# Interface edits in a minibinder against DinB

The starting design is a 66-residue minibinder that lays its first helix across the damage-inducible protein DinB from Sphingobacteriaceae, with its second strand and second helix at the margins.

Target sequence: MSNPIEHLWLYNDWANKSVISTIKSQGSIIPPSCLRLMSHIVNAQIIWLSRLNGEKPYLGVWDEHSIMECEQYHNLASAGLGEKIKKHNDYDKYSIQYKNTKNDKFVNSIEEILLHTFNHGTYHRAQIATEMRKNGLEPVSTDYIVFVRKQH

Starting design: RKIRVEFKDENGRVFPRLFGESESDIPSAVRILRVLLATSREARKAFEAMGFDPGSEEDLEAFLRR

Co-folded model of the target and the binder:
Amino acid sequence: MSNPIEHLWLYNDWANKSVISTIKSQGSIIPPSCLRLMSHIVNAQIIWLSRLNGEKPYLGVWDEHSIMECEQYHNLASAGLGEKIKKHNDYDKYSIQYKNTKNDKFVNSIEEILLHTFNHGTYHRAQIATEMRKNGLEPVSTDYIVFVRKQH
Amino acid sequence: RKIRVEFKDENGRVFPRLFGESESDIPSAVRILRVLLATSREARKAFEAMGFDPGSEEDLEAFLRR
């Protein structure tokens, strides 16, 4: 029986790639809000990965990227998050300390950070899907169960 | 001119590939490389072991152009 956090990581990798591929296919007709939201997803994943590594992030939460840059940042984040997942099997026993932009200190377990990161991605991918439909475009489905079926 | 970035650790493992397709991609590739070096201690060690300074934009560009 496999690790649920590892399943979420595999799902997040697939889901981000699916959305990025869909945005690439739309070209210039993609709403700017979709690119802004995709940038936000990858920014947050890089920021949280930097915190897990004890490093200051080099991206702002709302920095804007081209879709090709989003793909590169996604690949970096997914590889690094995957390494953390494979390195730890007791996620609730390891915590990190970090600061927000106001210099407030926080302590969270690795498990809390990974779950937040993947939930955050799911939340904003749903916003991208909404923005696409509002502009007459058909979003790709990124339901978790769709991913699970592809494993069969 | 195409730009490719490939790292291998001392055990021959391939890090995620970073590359640009042209000279106009160099500023973007520098930023992405900086993020990689900040988010992977193994990549930073490999970069430094090759004689490059992660804090030097000139070195980041030189690495990308090699």

Binder residues Ile32, Val35 and Leu36 cover a largely hydrophobic patch that includes target Ile46, Tyr73 and Leu76, while binder Arg34 and Ala38 rest against target Tyr58. All structures and effects on binding described here come from computation, not experiment. Each candidate is made from, and compared with, the working design, meaning the best so far. Residues belong to the binder unless marked as the target's.

## The first helix and its neighboring strand

Changing threonine 39 to asparagine is expected to enhance affinity greatly. Thr39 touches target Leu49 and hydrogen-bonds through its backbone to target Asn53. Asn39 keeps that packing and hydrogen-bonds to target Ser50 and Asn53, suggesting that its amide suits these polar neighbors. Elsewhere, Ala38 gains contact with target Glu55 and Val35 loses target Leu59. This candidate becomes the working design.

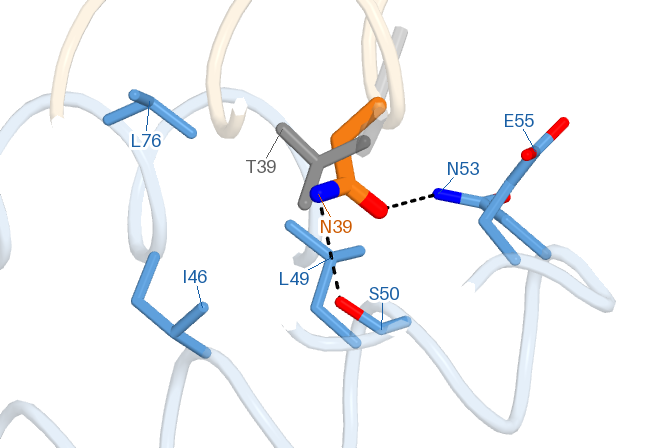
Threonine 39 to asparagine near target Leu49, Ser50 and Asn53, with the old side chain gray, the new one orange and target residues blue. The close-ups each come from a single predicted structure, whose polar contacts are dashed; a bond that most other predictions lack is treated as absent in the text.

A candidate combining arginine 17 to lysine, arginine 34 to methionine and valine 35 to methionine underperforms severely in silico. In the working design, the Arg17 backbone bonds to target Gln72, Arg34 lies against target Tyr58, and Val35 sits among target Ile46, Tyr73 and Leu76. The candidate cannot be placed reliably. Methionine may be too long for position 35, though any of the edits could contribute.

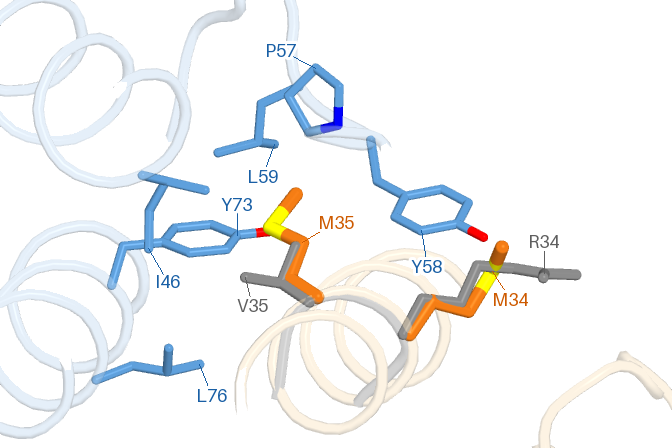
Valine 35 and arginine 34 to methionine, overlaid on the earlier pose near target Ile46, Tyr58 and Tyr73.

Together, asparagine 11 to serine, leucine 18 to isoleucine and phenylalanine 52 to tyrosine leave predicted affinity about the same. Loop positions 11 and 52 make no lasting target contact before or after, and either residue at 18 only grazes target Gln72. The edits are not kept.

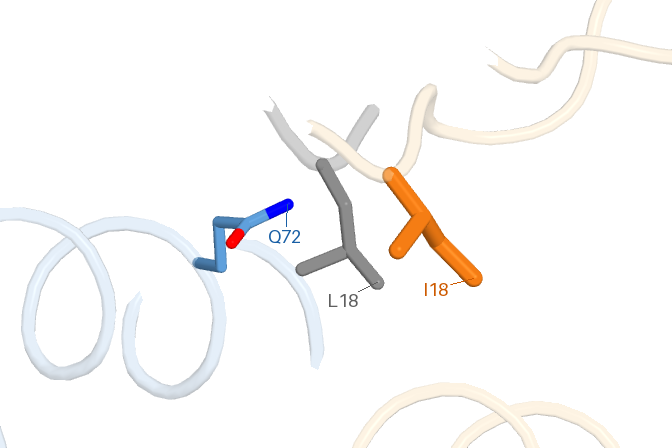
Leucine 18 to isoleucine beside target Gln72.

A large reduction in affinity is expected from leucine 18 to valine, serine 28 to threonine and isoleucine 32 to glutamate. Leu18 is marginal to the interface, but Ser28 hydrogen-bonds to target Glu69 and Ile32 covers target Gln72 and Tyr73. No dependable binding mode emerges, plausibly because glutamate replaces nonpolar packing with a negative charge near target Glu69.

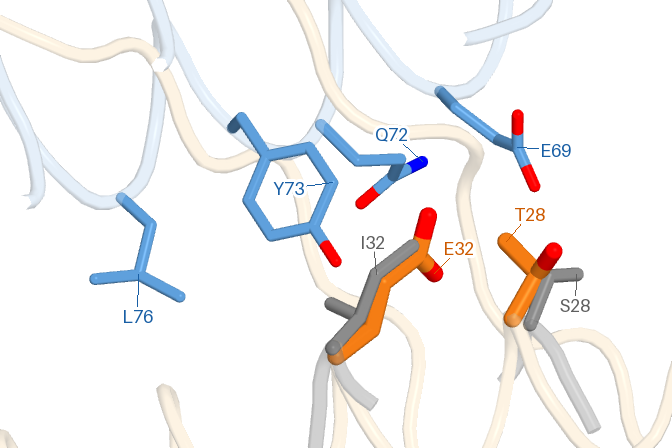
Isoleucine 32 to glutamate and serine 28 to threonine, overlaid on the earlier pose near target Glu69, Gln72 and Tyr73.

## The hydrophobic patch

On its own, valine 35 to threonine is expected to reduce affinity sharply. Val35 contacts target Ile46, Tyr73 and Leu76, whereas the edited binder has no well-defined placement. Threonine is nearly the same shape but replaces a methyl with a hydroxyl, so the likely cost is burying a polar group in nonpolar surroundings.

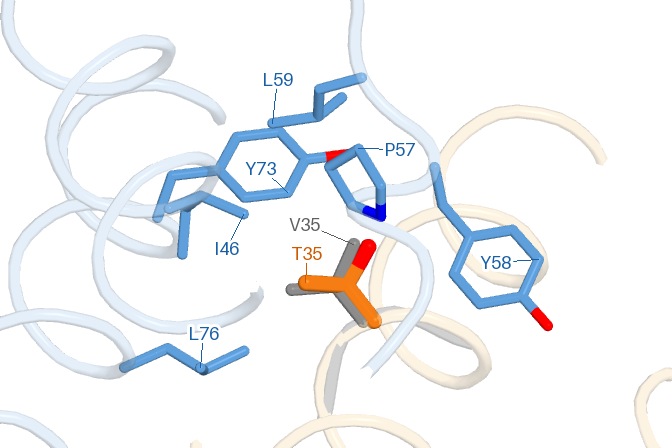
Valine 35 to threonine, overlaid on the earlier pose among target Ile46, Tyr73 and Leu76.

Pairing arginine 31 to lysine with valine 35 to threonine also underperforms in silico, though less severely. Thr35 retains target Ile46 and Tyr73 but loses target Leu76. Arg31 only brushes target His65 and Tyr73 in the working design, while Lys31 forms a salt bridge with target Asp63. That pairing may partly offset the threonine, but neither edit is adopted.

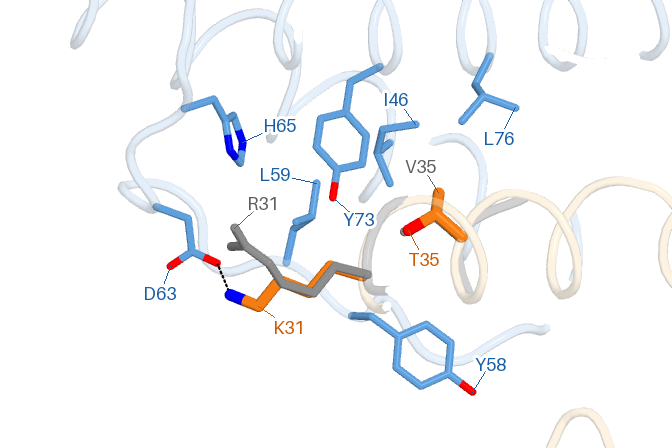
Valine 35 to threonine and arginine 31 to lysine near target Ile46, Asp63 and Tyr73.

With arginine 31 to glutamate, valine 35 to leucine and asparagine 39 to glutamate, predicted affinity falls steeply. The complex is too uncertain to assign new contacts. Glu31 could be repelled by target Asp63, leucine may fit poorly in valine's place, and Glu39 lacks the amide that bonds to target Ser50 and Asn53. These effects cannot be separated.

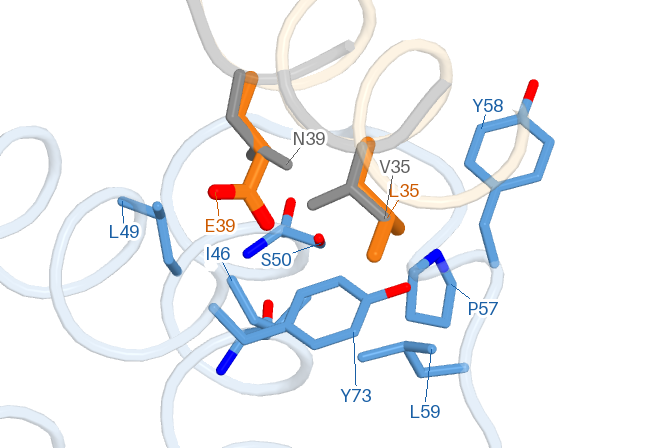
Asparagine 39 to glutamate and valine 35 to leucine, overlaid on the earlier pose near target Ile46, Leu49 and Ser50.

The candidate carrying isoleucine 32 to glutamate and leucine 36 to isoleucine underperforms by a wide margin in silico. The original residues cover target Gln72, Tyr73 and Leu76, and their replacements yield no trustworthy pose. Burying a carboxylate is again a plausible cause, although isoleucine's different branching could also disturb packing against target Leu76.

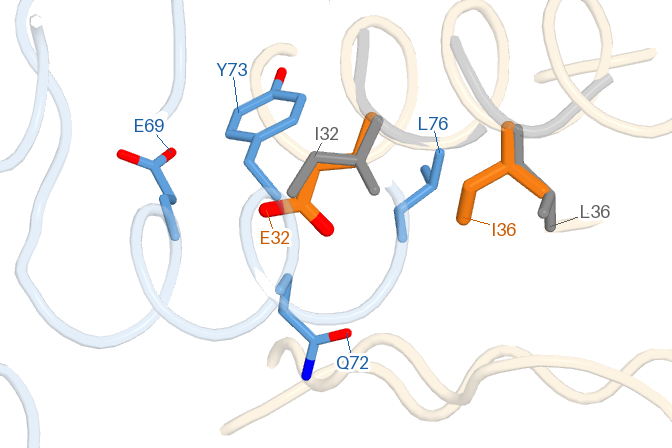
Isoleucine 32 to glutamate and leucine 36 to isoleucine, overlaid on the earlier pose near target Gln72, Tyr73 and Leu76.

## The strand edge and the helix face

Changing proline 16 to tyrosine and alanine 29 to leucine is expected to enhance affinity substantially. Neither original residue holds a steady target contact in the working design. Tyr16 hydrogen-bonds to the backbone of target Gln72 and lies against target Asn75 and Leu76, Leu29 skims target Gln72, and Ile32 gains target Glu69. The aromatic ring appears to widen the packed surface, but neither edit is tested alone. Both are carried forward.

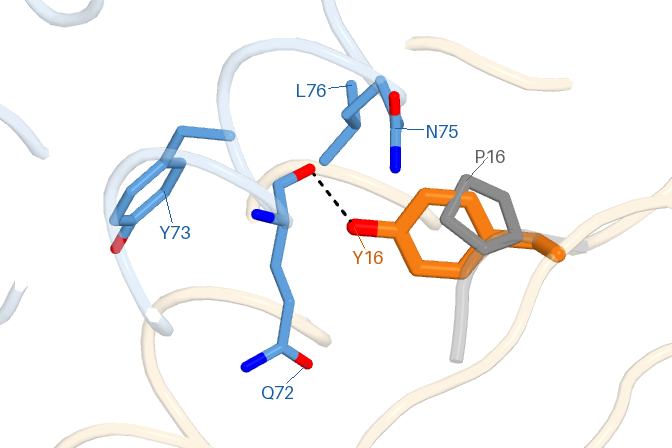
Proline 16 to tyrosine beside target Gln72, Asn75 and Leu76.

The combination of leucine 18 to isoleucine, arginine 31 to lysine and phenylalanine 63 to valine outperforms the working design in silico. By this stage Arg31 already touches target Leu59 and pairs with target Asp63, and Lys31 does the same. Position 18 still grazes target Gln72, binder position 63 has no steady contact, and Asn39 loses its bond to target Ser50. The contacts do not explain the gain. All three edits enter the working design.

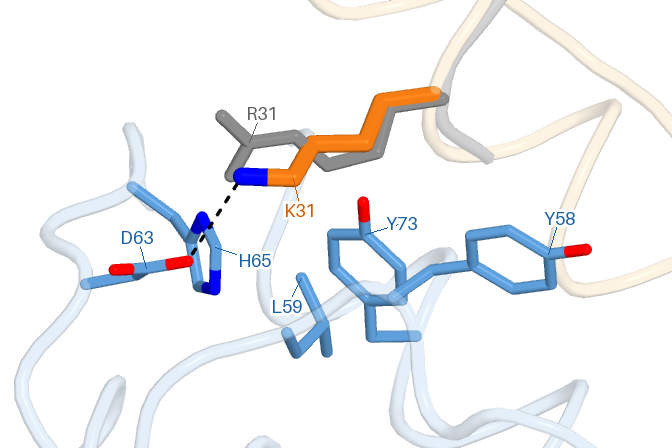
Arginine 31 to lysine near target Leu59 and Asp63.

Valine 35 to tryptophan is expected to reduce affinity greatly. Valine fits against target Ile46, Tyr73 and Leu76, but no convincing arrangement is found with tryptophan. The indole is probably too bulky, suggesting that this site constrains size as well as polarity.

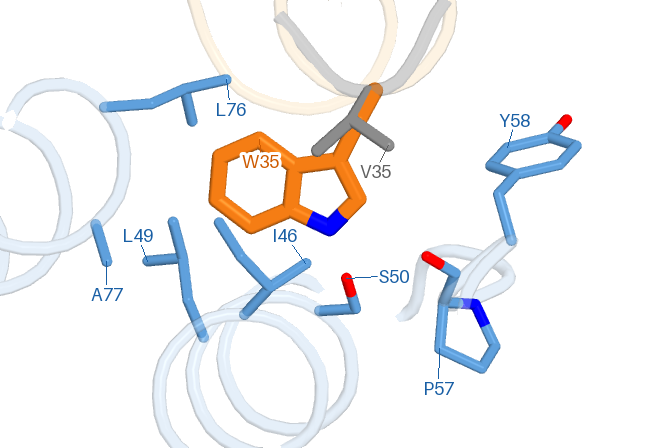
Valine 35 to tryptophan, overlaid on the earlier pose near target Ile46, Leu49 and Leu76.

Reverting isoleucine 18 to leucine, leucine 29 to alanine and asparagine 39 to threonine gives a candidate that underperforms heavily in silico. Position 18 keeps its faint contact with target Gln72, while position 29 loses its own. Thr39 again bonds to target Asn53 through its backbone, and Val35 loses target Ile46 and Leu76. New contacts from Ser28 and Lys31 around target His65 and Glu69 apparently do not compensate. The earlier single edit at position 39 points to the lost asparagine as a likely cause.

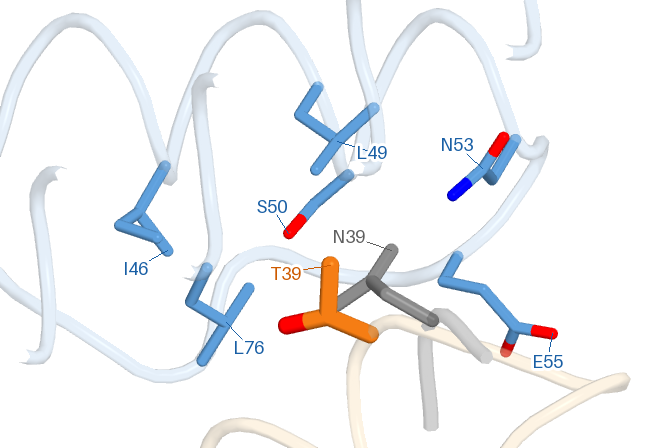
Asparagine 39 to threonine near target Leu49, Ser50 and Asn53.

Much lower affinity is predicted for tyrosine 16 to valine, isoleucine 32 to asparagine and arginine 34 to tryptophan. These edits remove the ring lying on target Asn75 and Leu76, make the residue over target Tyr73 polar, and add bulk beside target Tyr58. The resulting pose is unreliable, and no single edit can be blamed.

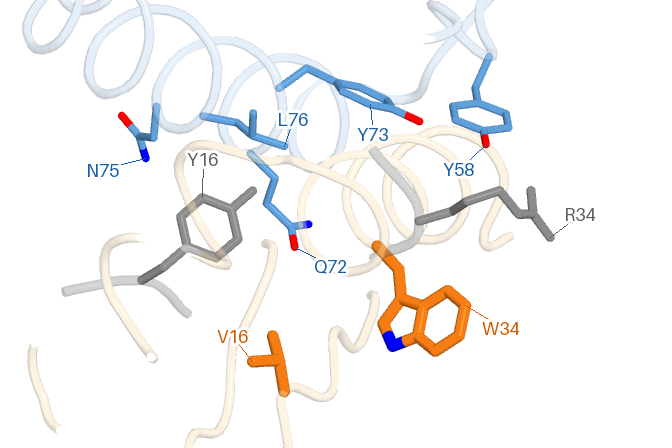
Tyrosine 16 to valine and arginine 34 to tryptophan, overlaid on the earlier pose near target Tyr58, Asn75 and Leu76.

Tyrosine 16 to phenylalanine with phenylalanine 19 to leucine roughly matches the working design in silico. Phe16 loses the hydrogen bond but still covers target Gln72, Asn75 and Leu76, suggesting that the ring matters more than the hydroxyl. Leu19 preserves the backbone bond to target Gln72, and Ala38 gains target Glu55. The working design is unchanged.

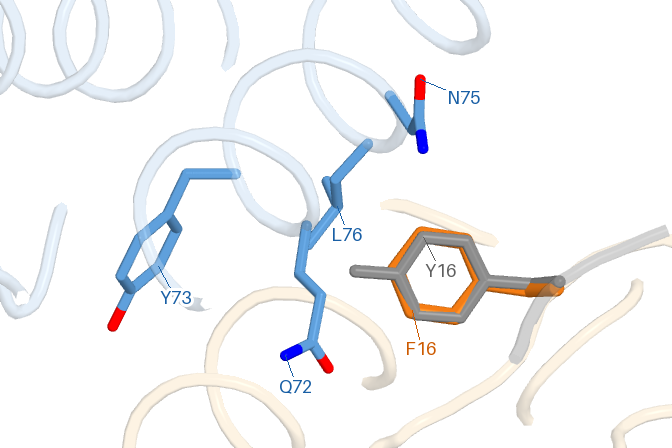
Tyrosine 16 to phenylalanine beside target Gln72, Asn75 and Leu76.

## The polar rim and adjoining packing

Changing lysine 31 to glycine and leucine 36 to isoleucine is expected to reduce affinity sharply. No reliable complex is predicted. Glycine removes the side chain that meets target Leu59 and Asp63 and may destabilize the helix, while isoleucine reshapes the surface facing target Leu76. Either could contribute.

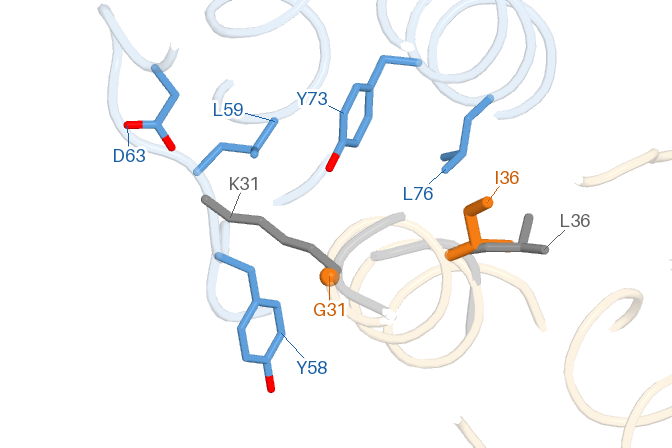
Lysine 31 to glycine and leucine 36 to isoleucine, overlaid on the earlier pose near target Leu59, Asp63 and Leu76.

A candidate with phenylalanine 19 to asparagine and leucine 36 to isoleucine strongly underperforms in silico. Both positions keep their contacts, the backbone bond to target Gln72 and the packing against target Leu76. Elsewhere, Tyr16 loses target Asn75 and Ile32 loses target Glu69, while Ala38 gains target Glu55 and Asn39 regains target Ser50. These mixed shifts do not readily explain so large a drop, which might instead reflect poorer packing within the binder.

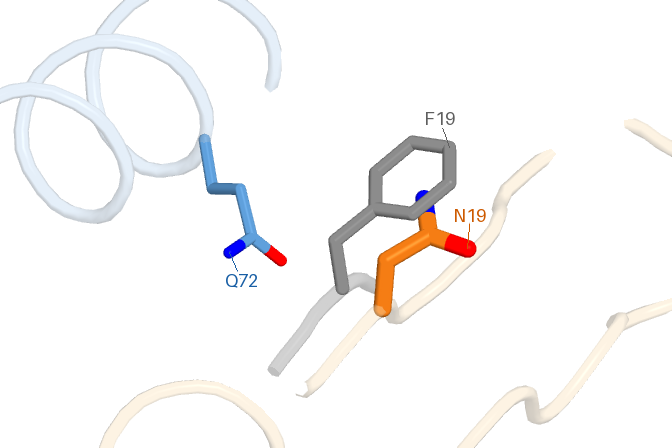
Phenylalanine 19 to asparagine beside target Gln72.

Asparagine 39 to valine brings a large loss of predicted affinity. Val39 touches target Ser50 instead of target Leu49 and bonds to target Asn53 only through its backbone. Arg34 loses target Tyr58, while Asp25 and Leu29 gain target Met68 and Ser28 gains packing with target Glu69, suggesting a shifted helix. As with threonine, a branched side chain without an amide seems a poor match here.

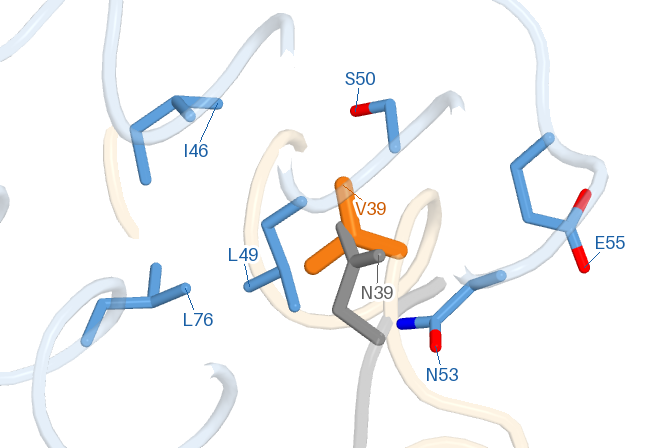
Asparagine 39 to valine near target Leu49, Ser50 and Asn53.

Together, arginine 17 to serine, lysine 31 to arginine and isoleucine 32 to glutamate are expected to reduce affinity greatly. The binder's placement becomes uncertain. Arg17 only grazes target Gln72, and arginine at 31 has paired with target Asp63 before. Suspicion therefore falls on Glu32, which replaces packing against target Glu69, Gln72 and Tyr73, although it is never tested alone.

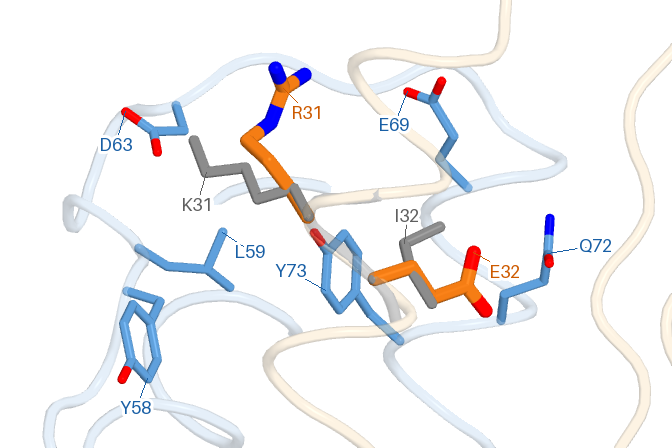
Isoleucine 32 to glutamate and lysine 31 to arginine, overlaid on the earlier pose near target Asp63, Glu69 and Tyr73.

## The interface as a whole

The best design carries Tyr16, Ile18, Leu29, Lys31, Asn39 and Val63 in place of the starting residues. It far outperforms the starting design in silico, and its interface is predicted with confidence.

Final design: RKIRVEFKDENGRVFYRIFGESESDIPSLVKILRVLLANSREARKAFEAMGFDPGSEEDLEAVLRR

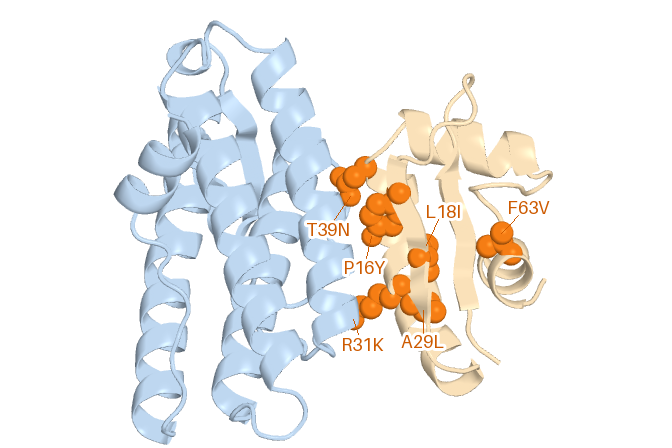
The final complex, with the target pale blue, the binder pale orange and side chains that differ from the start as orange spheres.

The predictions favor a compact hydrophobic center, with Ile32, Val35 and Leu36 covering target Ile46, Tyr73 and Leu76. Evidence is clearest for Val35, where both a polar and a bulky replacement fare poorly alone. Toward the end of the helix, they favor the neutral amide of Asn39 beside target Leu49 and Asn53.

Around this center, the predictions support an aromatic ring at position 16 over target Asn75 and Leu76, and a positive residue at 31 reaching target Asp63, though both conclusions rest on combined edits. Arg34 and Ala38 against target Tyr58, Ser28 bonded to target Glu69, and the backbone of residue 19 bonded to target Gln72 complete the interface.

The predictions argue against polarity or added bulk at 35 and against threonine or valine at 39. Less conclusively, because other edits always accompany them, they also disfavor acidic or polar residues at 32 and isoleucine at 36.